The SRPBCC domain-containing protein from Erythrobacteraceae poses a problem of mixed chemistry. Its site sets greasy helix and loop side chains beside a positively charged loop, so a binder must cover hydrocarbon while accommodating charge. The binder here is a nanobody, numbered sequentially along its chain. Structures and binding effects alike are a model's predictions, not measurements.

Target: MSHTIRTQIEIDAPKERIWDILVDLDRYHEWNPFITDARGRIAPGATFEVRPRTDSGKRHVFVPQVTDYREHREFTWTGAFYFRWIALGDHTFRLTELENGRVRVDHDERIYGFAAPLLYLLTKEQIMTGFEAMNAALKTRAETIDGSAPQ

Starting nanobody: QVQLQESGGGLVQAGSSLRLACAATGSSESIVLIGWYRQAPGKQRGMVAIITGDGSTRYADSVKGRFTISRDNAKNTVYLQMNSLKPEDTATYYCHALLVDLSGYGPDFSSYWGQGTQVTVSS

In silico complex, binder last:
């Protein structure tokens, strides 16, 4: 059984620029309010760590693997909720060029496995809010001339 | 902070029953699942039985039909009823809880373990 959280945003920037921002995990700490501490680069088969925002020493470090990669179109990473038998999450970004020159970014999470119905119920509103915050920050960064100060 | 306190272990003869209890205290976090793991000397710690926050259960194949996990929400306590005990069930039994904190932008998961209670089954 699986449950899916779906968000989207339209961004006025080339898909290649949006992609370059999304795949560069080393720079997520500069802009991303949802995933604040990650390292590496999205590439086929890559694994990476996502560390929790708050540090009690007990928080789970998430270690996903890239399981689908189609350059400038979409990628998915898959990670476990603690143990794989508890539940898995497929986290997808998909870029679609629109007729008006904008790009639609679909930003989805599919939760599946033994505890998926409960995890979805408990977490869906919080994840939706986090995705929307990340989407808005991605839009701002992609539409801004490459610089650290507001334009 | 969640604290997990196990009780109910002991030394029994094969074929006997025991009931373990795990009392959870001290958290505003939501329980994703809670349950029991066991570790015999020289072995890896393995899942025995778990119950989710909404009541779904899962058992190791070696204990199906003999062990039953249940939850008393009023007492915030999880029980493991162990029937038809075998010498192979001899182990330290640990309570484990997986919780989630929902106060930030994204969920933060935390894992807690009890101190363990010894179950010894003699032939």
């Amino acid at each position: 059984m699986s449950h899916t959280i779906r968000t989207q945003i339209e961004i006025d920037a080339p898909k290649e620029r949006i992609w370059d921002i999304l795949v560069d995990l080393d720079r997520y700490h500069e802009w991303n309010p949802f995933i604040t501490d990650a390292r590496g680069r999205i590439a086929p088969g890559a694994t990476f760590e996502v560390r929790p925002r708050t540090d009690s020493g007990k928080r789970h470090v998430f270690v996903p693997q890239v399981t689908d990669y189609r350059e400038h179109r979409e990628f998915t990473w898959t990670g476990a909720f603690y143990f794989r038998w508890i539940a898995l999450g497929d986290h997808t970004f998909r870029l679609t060029e629109l007729e008006n020159g904008r790009v639609r970014v679909d930003h989805d999470e599919r939760i599946y496995g033994f505890a998926a119905p409960l995890l979805y119920l408990l977490t869906k509103e919080q994840i939706m809010t986090g995705f929307e915050a990340m989407n808005a920050a991605l839009k701002t960064r992609a539409e801004t001339i490459d610089g650290s100060a507001p334009q | 902070q969640v604290q997990l306190q196990e009780s109910g272990g002991g030394l029994v003869q094969a074929g006997s029953s025991l009931r373990l209890a795990c009392a959870a205290t001290g958290s505003s976090e939501s329980i994703v699942l809670i349950g029991w793991y066991r570790q015999a000397p020289g072995k890896q710690r393995g899942m025995v039985a778990i119950i989710t926050g909404d009541g779904s259960t899962r058992y190791a194949d070696s204990v199906k039909g003999r062990f039953t996990i249940s939850r008393d929400n009023a007492k915030n306590t999880v029980y493991l009823q162990m029937n038809s005990l075998k010498p192979e069930d001899t182990a330290t039994y640990y309570c484990h809880a997986l919780l989630v904190d929902l106060s930030g932008y994204g969920p933060d998961f935390s894992s807690y373990w009890g101190q363990g209670t010894q179950v010894t089954v003699s032939s």

The nanobody's CDR3 reaches the target's helical L119, T123 and Q126, its aromatic F81 and Y82, and its basic K58 and R59. CDR2 lies against target W85, F114 and L118. Every substitution is in the nanobody, and each variant is compared with the current lead, initially the starting design.

## Variant 1: L33W, F109T

L33 in CDR1 touches target I86. F109 in CDR3 contacts target F81 and L119, and its backbone hydrogen-bonds to that of target H60. Is weaker binding predicted with L33W and F109T?

Result: Yes, far weaker binding is predicted. No reliable pose emerges. Tryptophan may crowd its spot, or threonine may leave hydrophobic surface uncovered; the pair cannot separate these possibilities.

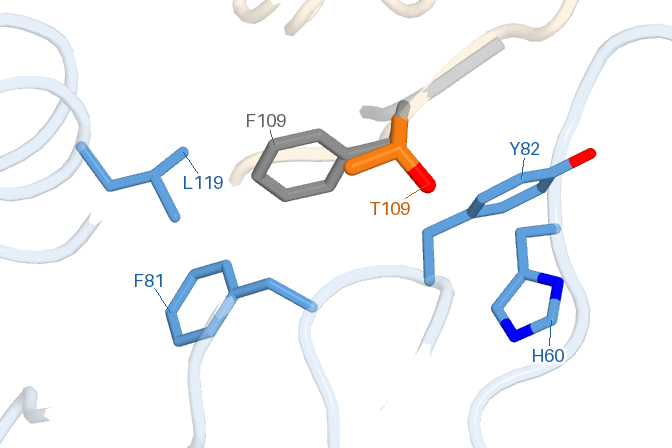
F109T near target H60, F81, Y82 and L119, with the old side chain gray, the new one orange and target residues blue. Dashes in these pictures mark polar contacts in a single prediction; the text follows the consensus of the predictions, so the two can differ.

## Variant 2: D54N

D54 in CDR2 rests against target L118. Before D54N goes on the order sheet, is it expected to hurt binding?

Result: No, it is predicted to be essentially neutral. Asparagine keeps the contact, which probably has no use for a charge.

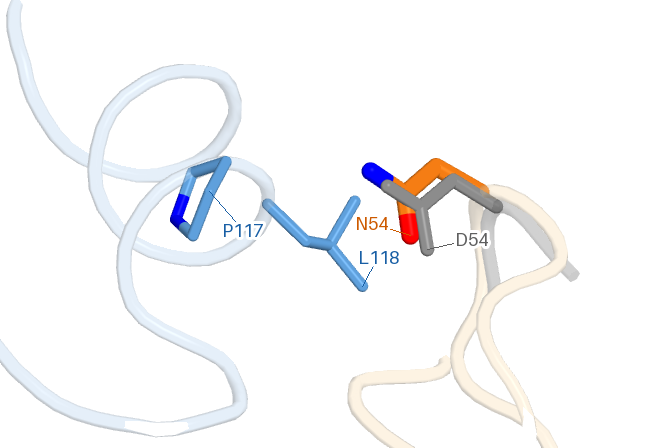
D54N beside target P117 and L118.

## Variant 3: S111A

S111 in CDR3 touches target Y82 and hydrogen-bonds to it. Does S111A impair predicted binding?

Result: No, predicted binding is left intact. Alanine loses the hydrogen bond but still meets the tyrosine, suggesting that the hydroxyl is dispensable.

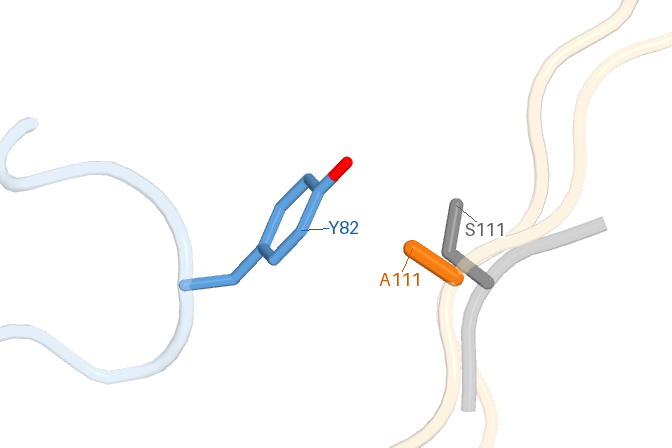
S111A beside target Y82.

## Variant 4: L33N, D108N

L33 contacts target I86, while D108 in CDR3 lies against target R59. How would L33N with D108N change modelled engagement?

Result: Modelled engagement weakens greatly, and the nanobody cannot be placed with confidence. A polar group facing isoleucine could be costly, as could losing negative charge near arginine.

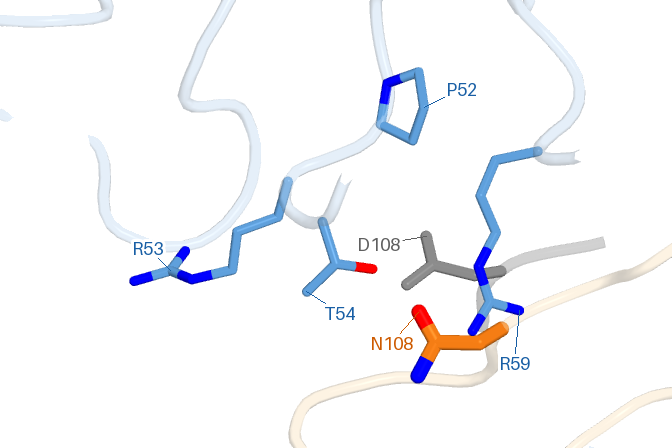
D108N, laid onto the earlier design's pose, near target P52, R53, T54 and R59.

## Variant 5: Y112D

Y112 in CDR3 lies against target K58. Is the Y112D variant expected to bind less well than the current lead?

Result: Yes, much weaker binding is expected. Aspartate forms a salt bridge with the lysine, but the pose shifts. Some contacts appear elsewhere, while others to target L118, T123 and Q126 vanish. The ring may position the nanobody in a way an exposed ion pair cannot.

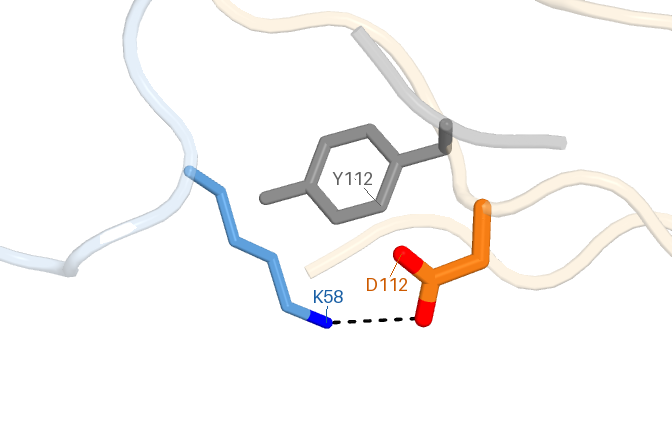
Y112D beside target K58.

## Variant 6: F109L

F109 sits against target F81 and L119 and pairs its backbone with target H60. Would ordering F109L mean sacrificing predicted binding?

Result: No, it is predicted to help, and this variant becomes the current lead. Leucine keeps the backbone bond and the F81 contact, trading target L119 for H60 and F62. A smaller, branched hydrophobe seems to fit this aromatic patch better.

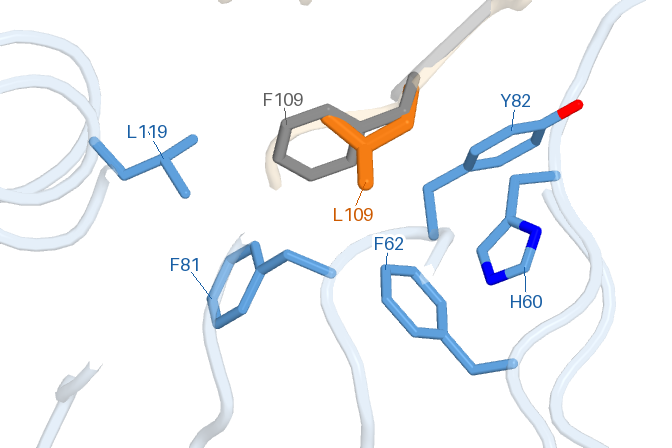
F109L among target H60, F62, F81, Y82 and L119.

## Variant 7: L98I, S111T

In the current lead, L98 in CDR3 touches target Y82 and I86. S111 hydrogen-bonds to target Y82 and, backbone to backbone, to target K58. Do L98I and S111T impair computed binding?

Result: Yes, predicted binding is impaired. Both residues still touch Y82, but the I86 contact and both hydrogen bonds disappear. Each new side chain branches close to the backbone, which may be awkward at either position.

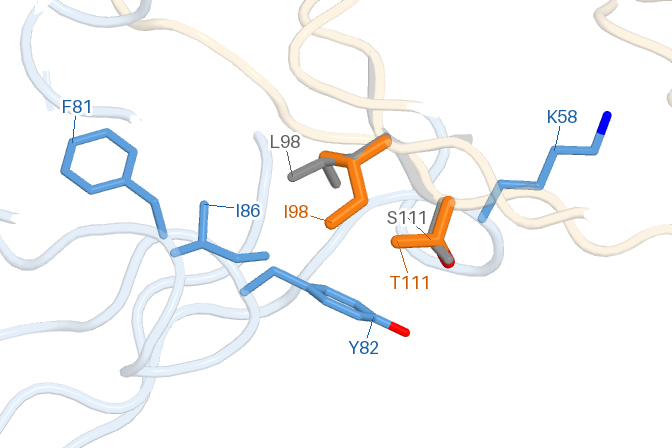
S111T and L98I near target K58, F81, Y82 and I86.

## Variant 8: D101R

D101 in CDR3 forms a salt bridge with target R59. How is D101R expected to change engagement?

Result: It weakens computed engagement. The arginine only grazes target S56. Nanobody E29 also loses its salt bridge to R59, and L102 and G106 lose backbone hydrogen bonds to target Q126. Repulsion between like charges plausibly unsettles the loop.

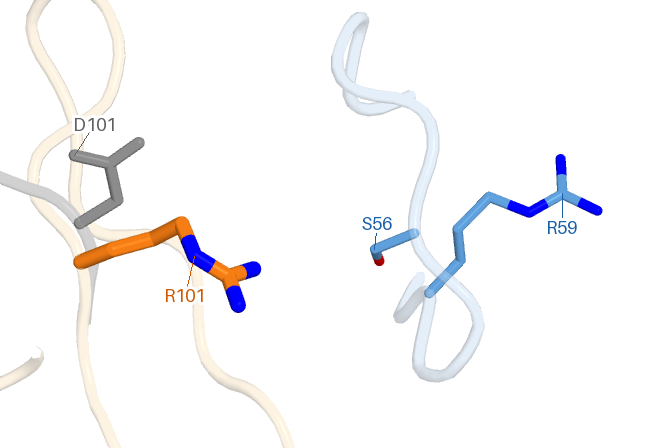
D101R near target S56 and R59.

## Variant 9: D108E, S110E

D108 now forms a salt bridge with target R53 and touches target R59, while S110 in CDR3 meets target K58. Is weaker binding predicted with D108E and S110E?

Result: No, comparable binding is predicted, so the current lead stays. Both glutamates pair with R59, while the bridge to R53 and nanobody E29's bridge to R59 are lost. The acids may simply be competing for one partner.

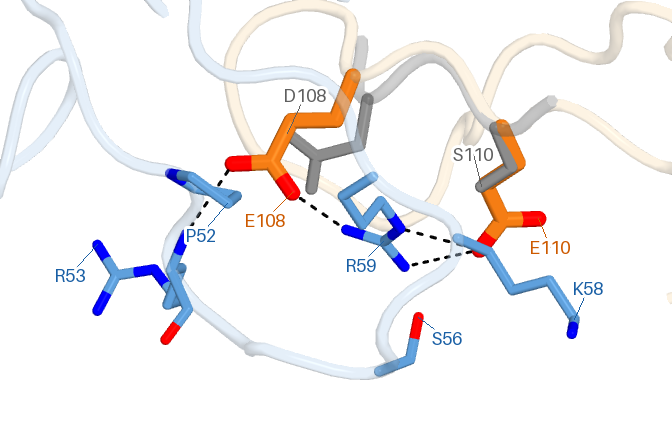
D108E and S110E near target P52, R53, S56, K58 and R59.

## Variant 10: E29L, S56Y

E29 in CDR1 pairs with target R59, and S56 in CDR2 touches target F114. Before E29L and S56Y are ordered together, are they expected to hurt binding?

Result: Yes, binding is predicted to suffer. Leucine finds no lasting contact, and tyrosine gains no partner beyond F114. Lost charge or added bulk could be responsible, though variant 9 gives up the same salt bridge without net harm.

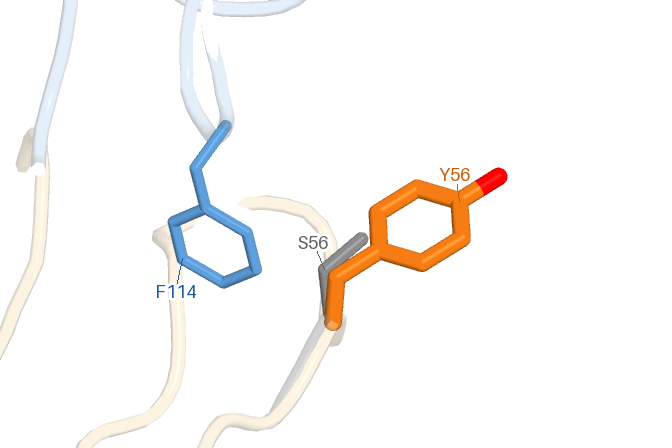
S56Y beside target F114.

## Variant 11: D108E

D108 bridges to target R53 and lies against target R59. Does D108E alone impair modelled binding?

Result: No, modelled binding is about the same, and the substitution is not kept. Glutamate reaches target P52, hydrogen-bonds to the R53 backbone and moves its salt bridge to R59, while nanobody L109 leaves target F62. Either acid appears to suit this basic loop.

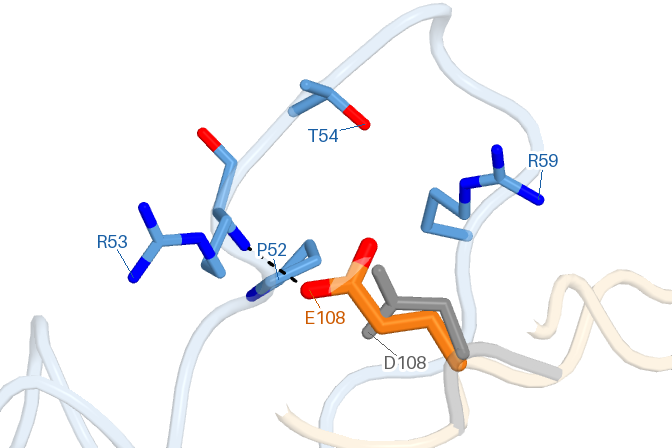
D108E among target P52, R53, T54 and R59.

## Variant 12: L109Y, S111E

L109 nestles against target H60, F62 and F81, and S111 hydrogen-bonds to target K58 and Y82. How would L109Y with S111E change predicted engagement?

Result: Engagement is expected to weaken. Tyrosine keeps the backbone bond to H60 and reaches target Y82 and L119, but glutamate loses both of serine's hydrogen bonds. Nanobody G106 also lets go of target Q126. Either larger side chain may strain CDR3.

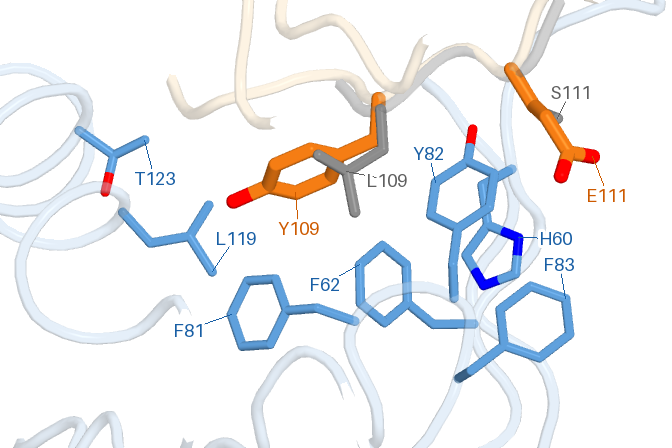
L109Y and S111E among target H60, F62, F81, Y82, F83, L119 and T123.

## Variant 13: L98F

L98 touches target Y82 and I86. Is the L98F variant expected to bind less well than the current lead?

Result: Yes, far weaker binding is expected. Phenylalanine keeps both contacts and adds target F81, yet nanobody E29 and D101 lose interactions with target R59. The ring may nudge CDR3 out of place, though the contacts do not explain so large a drop.

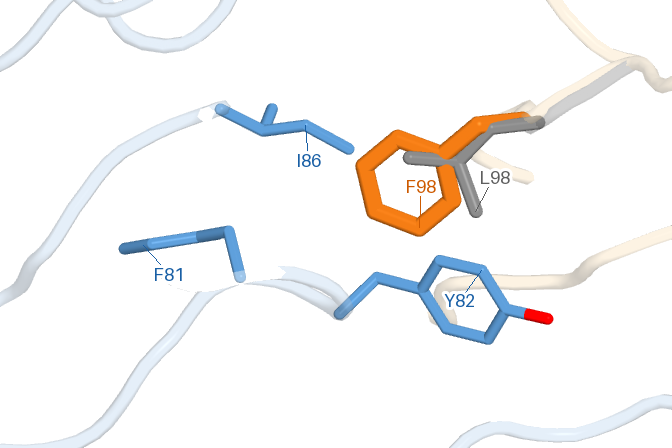
L98F against target F81, Y82 and I86.

## Variant 14: I50L, P107F

I50 in CDR2 contacts target W85 and F114. P107 in CDR3 lies on the target helix at T123, Q126 and I127. Would ordering I50L with P107F mean sacrificing predicted binding?

Result: No, the pair is predicted to help, and this variant becomes the current lead. Phenylalanine gives up Q126 but spans from T123 and I127 to target F62 and F81, plausibly filling hydrophobic space that proline cannot reach. Leucine keeps only F114, while nanobody framework residue Y37 gains contact and a hydrogen bond with W85. Either substitution, or both, could supply the gain.

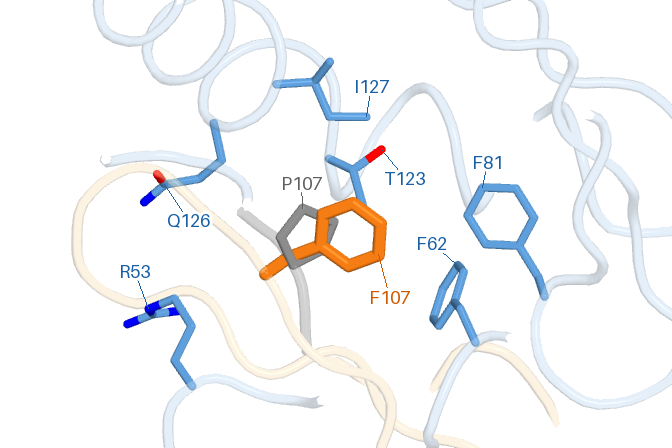
P107F among target R53, F62, F81, T123, Q126 and I127.

## Variant 15: D54N

D54 still rests against target L118. Does D54N impair computed binding in this new setting?

Result: No, predicted binding is left intact, and the current lead stays. The L118 contact persists, and nanobody Y105 picks up target F34. Charge again seems unimportant at position 54.

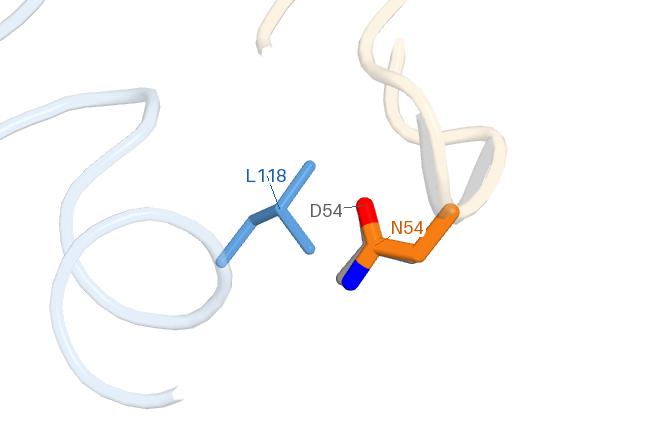
D54N beside target L118.

## What the predictions favor

The best design is variant 14, carrying I50L, P107F and F109L. It has a confidently modelled interface and is predicted to bind far better than the start.

Final nanobody: QVQLQESGGGLVQAGSSLRLACAATGSSESIVLIGWYRQAPGKQRGMVALITGDGSTRYADSVKGRFTISRDNAKNTVYLQMNSLKPEDTATYYCHALLVDLSGYGFDLSSYWGQGTQVTVSS

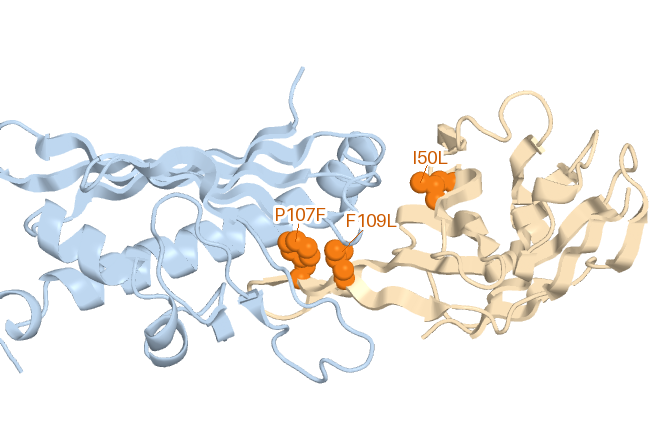
The final complex, with the target pale blue, the nanobody pale orange and side chains that differ from the start as orange spheres.

CDR3 carries most of the interface. The predictions favor leucine at nanobody position 109, against target F62 and F81, with its backbone bonded to target H60. They also favor phenylalanine at 107, reaching from that patch to the helix, together with leucine at 50 against target F114. Leucine at 98 suits target Y82 and I86 better than phenylalanine does.

Facing the target's basic loop, the predictions favor aspartate at 101 and tyrosine at 112, and accept either acid at 108. Position 111 tolerates serine or alanine, and 54 aspartate or asparagine.

Avoid positive charge at 101 and trading the ring at 112 for a salt bridge. Be cautious about replacing L33 or enlarging S111, although those changes appear only in pairs. Overall, the predictions reward well-fitted hydrophobic side chains more than extra charge or sheer bulk.